How does an antibody grip a surface where grease and charge sit side by side? The site considered here, on a RelE/StbE family addiction module toxin from Pseudomonas, has a helix that mixes hydrophobic side chains with aspartates, a second helix rich in polar residues, and a short strand carrying a tryptophan. Covering such a surface displaces water, which helps over nonpolar patches but is costly wherever a polar group is left without a partner.

The target sequence is: MPLEWSDQALDDLADIIDYVEQHNSNASVALQHKVGAATQRLSSIPYSYRSGRVPGTREMVVNSNYLLVYRVNGRIRILTLVHTRQQYPRNS

The starting antibody Fv is: VH: QVQLVQSGAEVKKPGASVKVSCKAFGYSYHEKITHWVRQAPGQGLEWVGWIKTDSGETNYAQKFQGRVTMTRDTSISTAYMELSRLRSDDTAVYYCARLTTVYNMLRIWGQGTMVTVSS VL: DIQMTQSPSSVSASVGDRVTIACRASESLYVYLNWYQQRPGKAPQLLIYAAFSLHSGVPSRFSGSGSGTDFTLTINSLQPEDFATYYCQQIQNGIMTFGGGTKLEIK

This is the structural model for those sequences.
Amino acid sequence: MPLEWSDQALDDLADIIDYVEQHNSNASVALQHKVGAATQRLSSIPYSYRSGRVPGTREMVVNSNYLLVYRVNGRIRILTLVHTRQQYPRNS
Amino acid sequence: QVQLVQSGAEVKKPGASVKVSCKAFGYSYHEKITHWVRQAPGQGLEWVGWIKTDSGETNYAQKFQGRVTMTRDTSISTAYMELSRLRSDDTAVYYCARLTTVYNMLRIWGQGTMVTVSS
Amino acid sequence: DIQMTQSPSSVSASVGDRVTIACRASESLYVYLNWYQQRPGKAPQLLIYAAFSLHSGVPSRFSGSGSGTDFTLTINSLQPEDFATYYCQQIQNGIMTFGGGTKLEIK
């Protein structure tokens, strides 16, 4: 199934990667690799992960600290990457 | 909403130098790597090098070592590529593009600058 | 430096056809391979990143697949606007390389 990131989700990921890099370069590389592996699995099995907190979304755990929020509508659209202990959804 | 706007076309004689500018509008300060890519008429894309606009760190393709210099002016959000000792096979369109380090992709491209080197 | 081999170098096809373009890397890229579309007289535009992710606004008739060294770009049901040149790209160790390009021409 085709997979895309929203522009906001790419910016969120870049912010998370930059934050982690400032504390631990190896953790930053590992996170980017885990996100890549997670999206590869997601492209193959888009309906295998649980319904998300926001109606119409699904959530996939990337690691103990982060999860992907996405929806499926003929294609997979990654909406954001959030910390597992953060408040979600955000006020907007 | 980020745009890259390049300087206009140049015609140069062999042995001269050319300096192409690439001004950024509306992009985040956190994405600071500008790549330069050229394309000779009828040919494929060829990487020239990159510059980190925050630090000024550069990396050039081996083919251009000693002839290319990349600089920037952060006060006007502009990157520059200067190519010296021009020869006819340097005739190409020169593109700037912004690297998104997530997946190492060139998401935003300038419109290109045609550089023609002729006797 | 990683060598990137695209095939075919050109292909002629008709509107409605299915086309597959290949890119092979001399070393494993995992999934860090990107595809660009360049229409005549225009700058390249990002099409697919991370082997299979569609850039915003790219139609679903485009798909990418592969990992490691062998990658493909597939266009299902070609449209007139798809006649362009396609390039694969990667970066390792701060060095960017492009494939040689595949020119897709109307038959």

Residues are numbered sequentially along each chain, not by an antibody scheme. All structures and outcomes here come from computational prediction, not from measurement.

At the start, heavy Val102, Tyr103 and Met105 in CDR-H3 cover target Trp5, Leu10, Leu13 and Ala14. Light Tyr49 and Leu54 hydrogen-bond to the backbone of the target strand, while light Tyr30 and Phe52 lie against the second helix. Each step makes one edit to the current lead, the best design so far.

The first step, heavy M105L, leaves predicted binding unchanged. The methionine rests against target Leu10, whereas the shorter, branched leucine finds no lasting contact. Heavy Arg107 meets Leu10 instead, which may make up for the loss. The starting design remains the current lead.

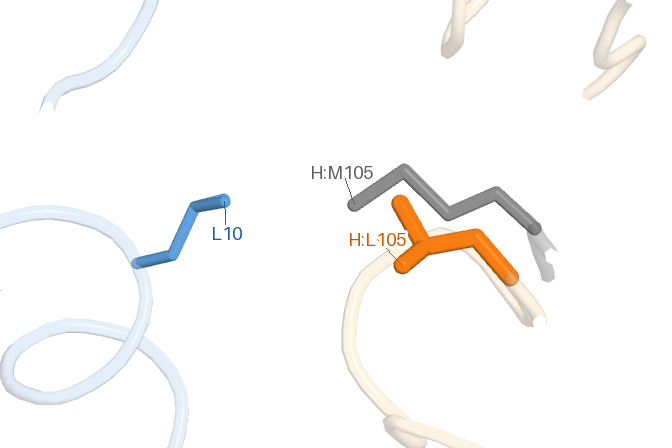
Heavy M105L beside target Leu10, with the old side chain in gray, the new one in orange and the target in blue. Each close-up shows one of several predicted models, with close polar atoms joined by dashes; the text counts only contacts that most of the models share.

Heavy Y29R, in CDR-H1, is favored by the calculation. The tyrosine has no consistent partner on the target, but arginine forms a salt bridge with target Asp15. A long, positively charged side chain suits this acidic helix, and the new pairing is the likely source of the gain. The edit is carried forward.

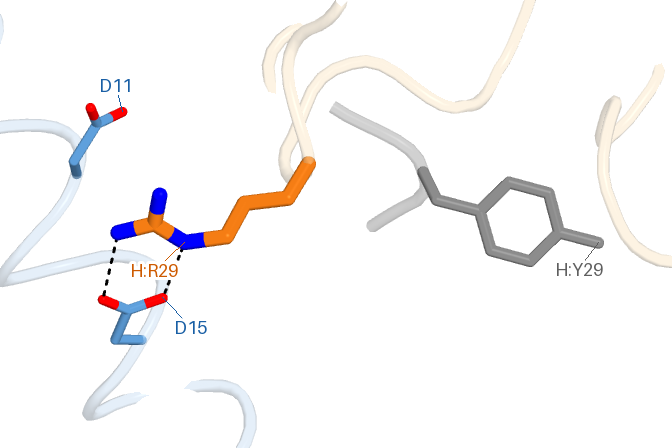
Heavy Y29R with target Asp11 and Asp15.

With light F52I, in CDR-L2, predicted binding is improved. Phenylalanine lies across target Thr39 and Gln40, while isoleucine keeps only Gln40. Elsewhere, the backbone of light Gly66 gains a hydrogen bond to Gln40, and heavy Met105 slips off target Leu10. The smaller side chain may let the light chain settle more comfortably against the helix. Ile52 joins the current lead.

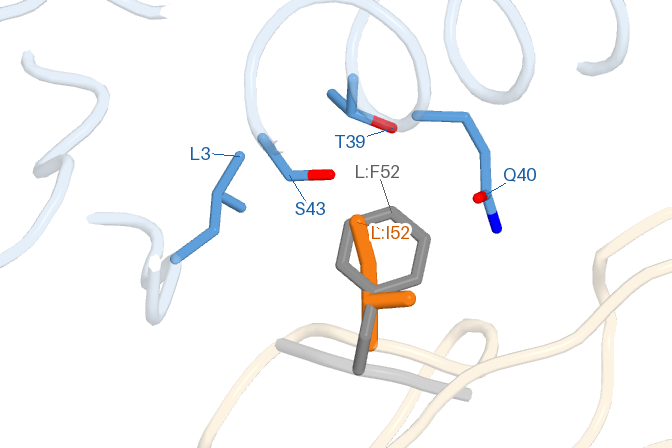
Light F52I among target Leu3, Thr39, Gln40 and Ser43.

Next door, light S53I is disfavored. Serine only grazes target Leu3 and Trp5, and isoleucine presses against both, along with Glu4. However, light Tyr49 loses its hydrogen bond to the Trp5 backbone, and light Gly66 loses its bond to target Gln40. The added bulk seems to disturb polar contacts worth more than the new packing, so serine stays.

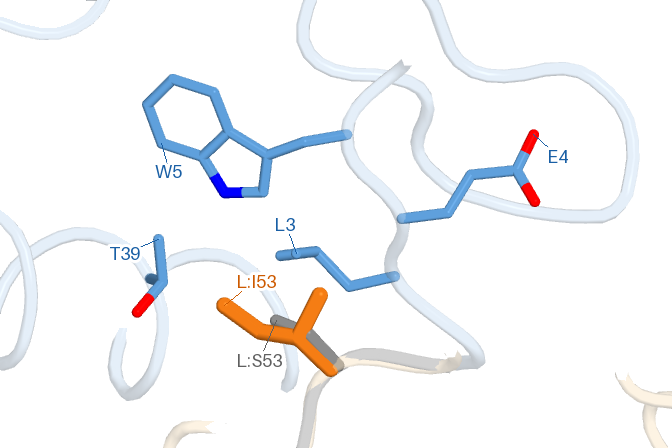
Light S53I with target Leu3, Glu4, Trp5 and Thr39.

At the same position, light S53G reduces predicted binding. Glycine retains just a faint touch on target Leu3, although heavy His30 gains a hydrogen bond to target Asp18 and heavy Met105 returns to target Leu10. These contacts do not readily explain the drop. Glycine may loosen the loop, or the serine hydroxyl may matter near target Trp5. The edit is discarded.

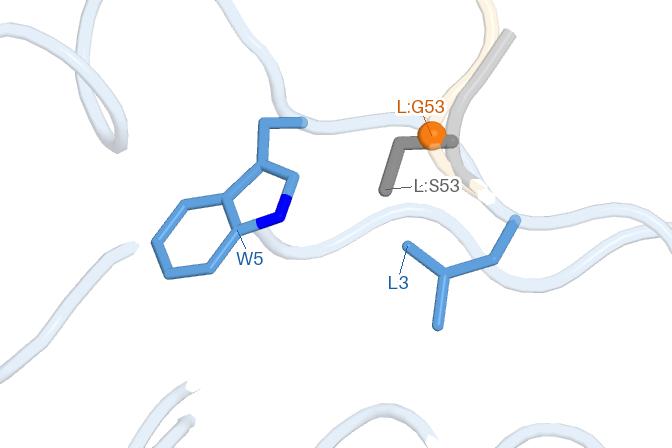
Light S53G next to target Leu3 and Trp5.

Heavy Y103F, in CDR-H3, improves predicted binding. Tyrosine already sits against target Trp5 and Leu13. Phenylalanine keeps both and adds Leu10, which heavy Met105 also regains. The only chemical difference is the missing hydroxyl, so a plausible reading is that a wholly nonpolar ring fits this hydrophobic patch better. This variant becomes the current lead.

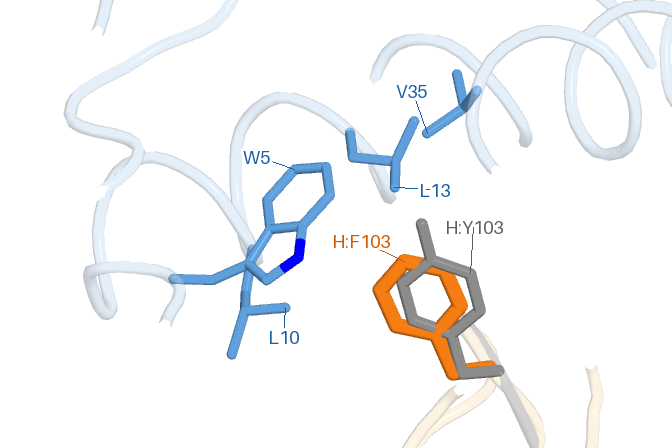
Heavy Y103F amid target Trp5, Leu10, Leu13 and Val35.

The calculation is indifferent to heavy H30R, in CDR-H1. Histidine lies along target Asp11, Ala14 and Asp15, with a hydrogen bond to Asp15. Arginine reaches toward the start of the helix, forming salt bridges with target Asp7 and Asp11 and leaning on Leu10 and Asp11. It apparently trades one useful set of contacts for another, whereas heavy Arg29 replaced an idle side chain. His30 is retained.

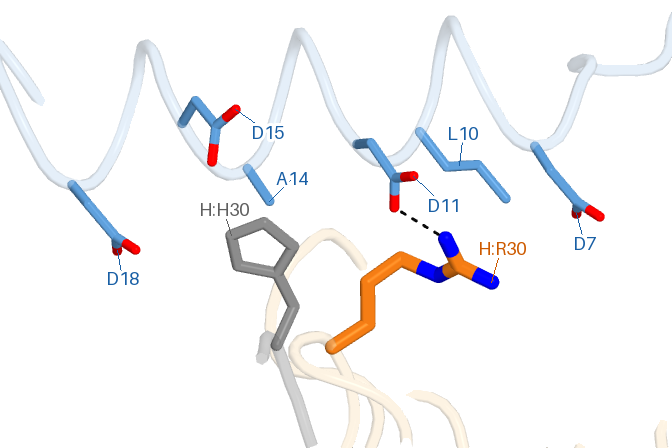
Heavy H30R along target Asp7, Leu10, Asp11, Ala14, Asp15 and Asp18.

After light Y32D, in CDR-L1, predicted binding is about the same. The tyrosine rests on target Gln32 and hydrogen-bonds to its backbone, while aspartate merely brushes target His33. Giving up those contacts at no evident cost suggests that the tyrosine contributes little on balance. The edit is not kept.

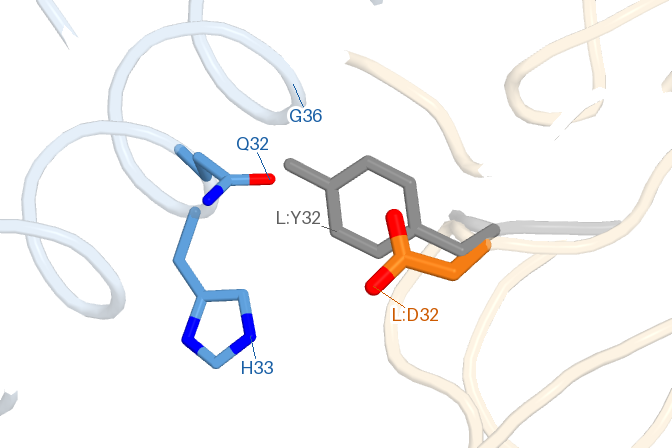
Light Y32D near target Gln32, His33 and Gly36.

Heavy V102I is neither favored nor disfavored. This CDR-H3 valine touches target Leu13 and Ala14, and the extra carbon of isoleucine extends the contact to Ile17. Both are branched hydrophobic residues, and valine may already supply what this spot needs. The current lead stands.

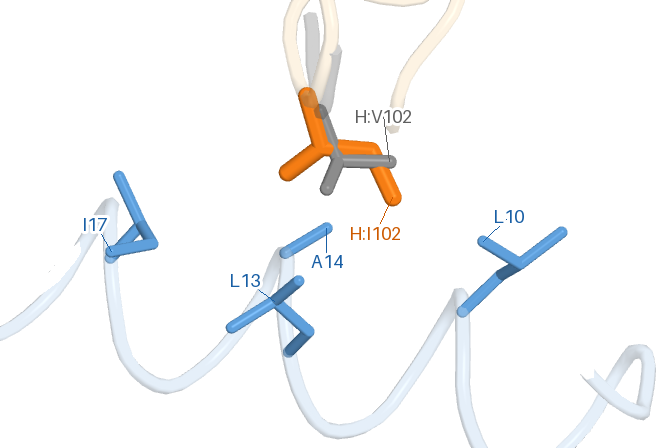
Heavy V102I against target Leu10, Leu13, Ala14 and Ile17.

Light S53V is disfavored by the calculation. In the current lead, the serine now hydrogen-bonds to target Trp5. Valine replaces that bond with nonpolar contact along target Leu3, Glu4 and Trp5, while light Tyr49 loses its bond to the Trp5 backbone and light Tyr32 stops resting on target Gln32. Serine stays. Taken with isoleucine and glycine, this suggests that the position needs a small polar side chain: branched ones crowd the strand, and glycine has no hydroxyl to offer.

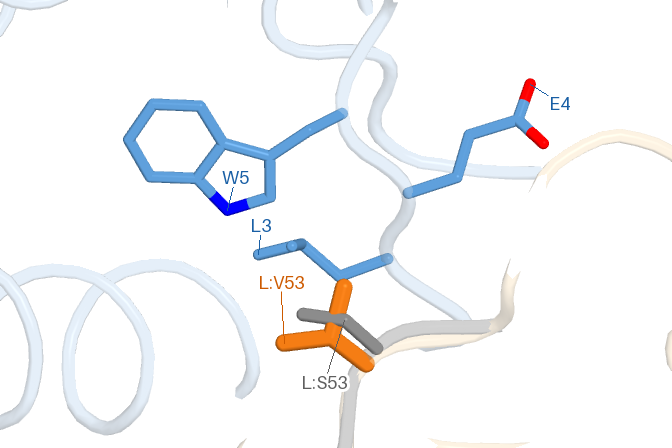
Light S53V beside target Leu3, Glu4 and Trp5.

For light Y32L, predicted binding is improved. Leucine gives up the tyrosine's contacts with target Gln32 and settles against His33. The backbone of heavy Phe103 now hydrogen-bonds to Gln32, light Tyr49 reaches target Leu10, and light Ile52 reaches target Thr39. Removing the ring is unlikely to be the whole explanation, since aspartate does that without benefit. A compact hydrophobic residue probably both makes room and provides useful packing. The current lead takes on Leu32.

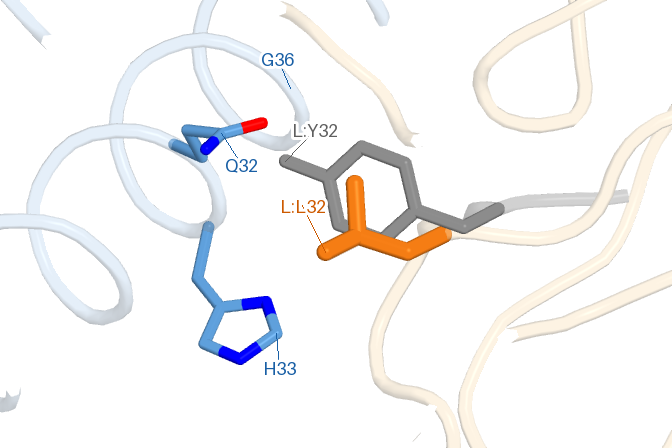
Light Y32L with target Gln32, His33 and Gly36.

Heavy H30W makes no appreciable difference to predicted binding. Histidine here covers target Asp11, Ala14 and Asp15 and hydrogen-bonds to Asp15 and Asp18. Tryptophan covers Asp11 and Ala14 and bonds to Asp11 instead. Like histidine and arginine, it can donate a hydrogen bond, which may be why all three fare alike beside a row of aspartates. Histidine remains.

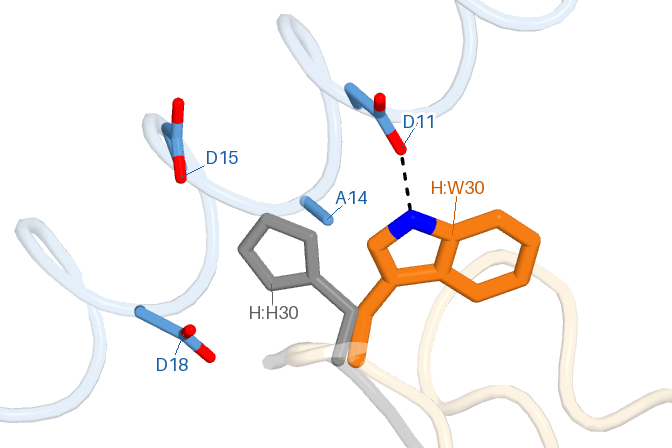
Heavy H30W alongside target Asp11, Ala14, Asp15 and Asp18.

Heavy T34N, also in CDR-H1, is neutral in the calculation. Neither threonine nor asparagine makes sustained contact with the target, so exchanging these small polar residues presumably has little to act on. The edit is set aside.

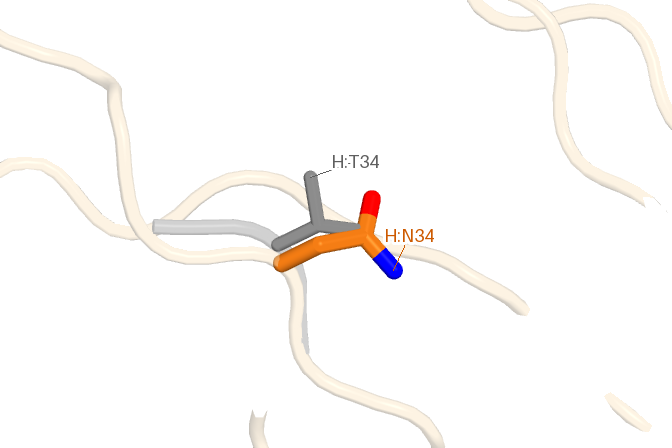
Heavy T34N, with no target residue near enough to be drawn.

With heavy R107T, in CDR-H3, predicted binding is unchanged. Arginine only skims target Asp7 and Leu10, and threonine holds no contact of its own, though the backbone of heavy Thr101 gains a hydrogen bond to target Gln32. A positive charge that is merely near an aspartate seems to be dispensable here. The current lead keeps Arg107.

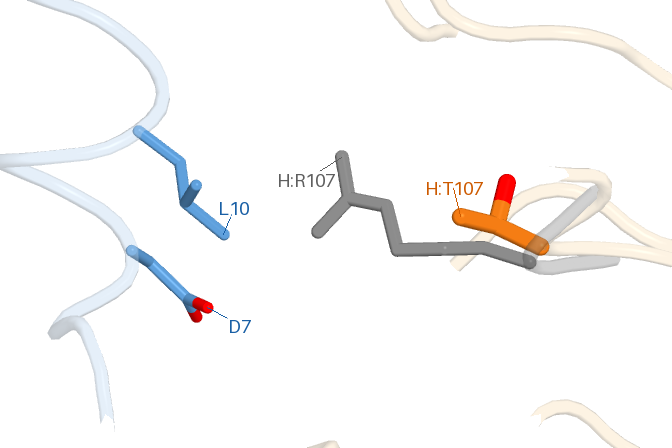
Heavy R107T near target Asp7 and Leu10.

Heavy V102I, tried now with light Leu32 in place, leaves predicted binding level. In this setting valine touches only target Leu13, while isoleucine spans Leu10, Leu13, Ala14 and Ile17. The wider footprint again brings no advantage, for reasons the contacts do not reveal, and valine stays.

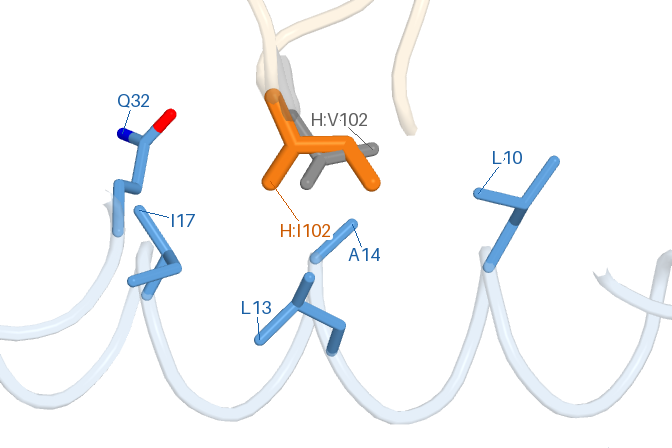
Heavy V102I with target Leu10, Leu13, Ala14, Ile17 and Gln32.

The best design overall carries heavy Y29R+Y103F and light Y32L+F52I. Its predicted binding is greatly improved over the start, and its interface is modelled with confidence.

Its sequence is: VH: QVQLVQSGAEVKKPGASVKVSCKAFGYSRHEKITHWVRQAPGQGLEWVGWIKTDSGETNYAQKFQGRVTMTRDTSISTAYMELSRLRSDDTAVYYCARLTTVFNMLRIWGQGTMVTVSS VL: DIQMTQSPSSVSASVGDRVTIACRASESLYVLLNWYQQRPGKAPQLLIYAAISLHSGVPSRFSGSGSGTDFTLTINSLQPEDFATYYCQQIQNGIMTFGGGTKLEIK

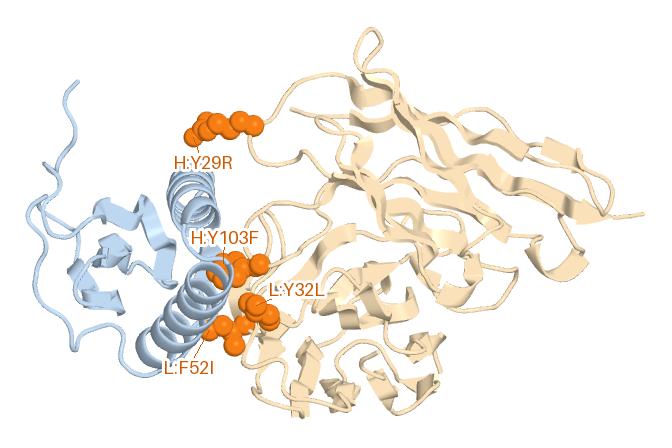
The whole final complex, with the target in pale blue, the binder in pale orange and the side chains that differ from the start as orange spheres.

What the predictions favor against this target is a hydrophobic center with well-placed polar contacts around it. At the center, heavy position 103 prefers phenylalanine to tyrosine against target Trp5 and Leu13, supported by nonpolar residues at heavy 102 and 105, where similar side chains do equally well. Along the acidic helix, the calculation favors arginine at heavy 29, paired with target Asp15, and accepts histidine, arginine or tryptophan at heavy 30.

On the second helix, medium-sized aliphatic residues are favored over aromatic rings: leucine at light 32 against target His33, and isoleucine at light 52 against target Thr39 and Gln40. The strand is held by hydrogen bonds, from light Tyr49 and Ser53 to target Trp5 and between the backbones of light Leu54 and target Leu3. The predictions argue for keeping serine at light 53 and avoiding both glycine and branched hydrophobic residues there. They also give no reason to add bulk simply to touch more of the target, least of all when it costs a hydrogen bond to that strand.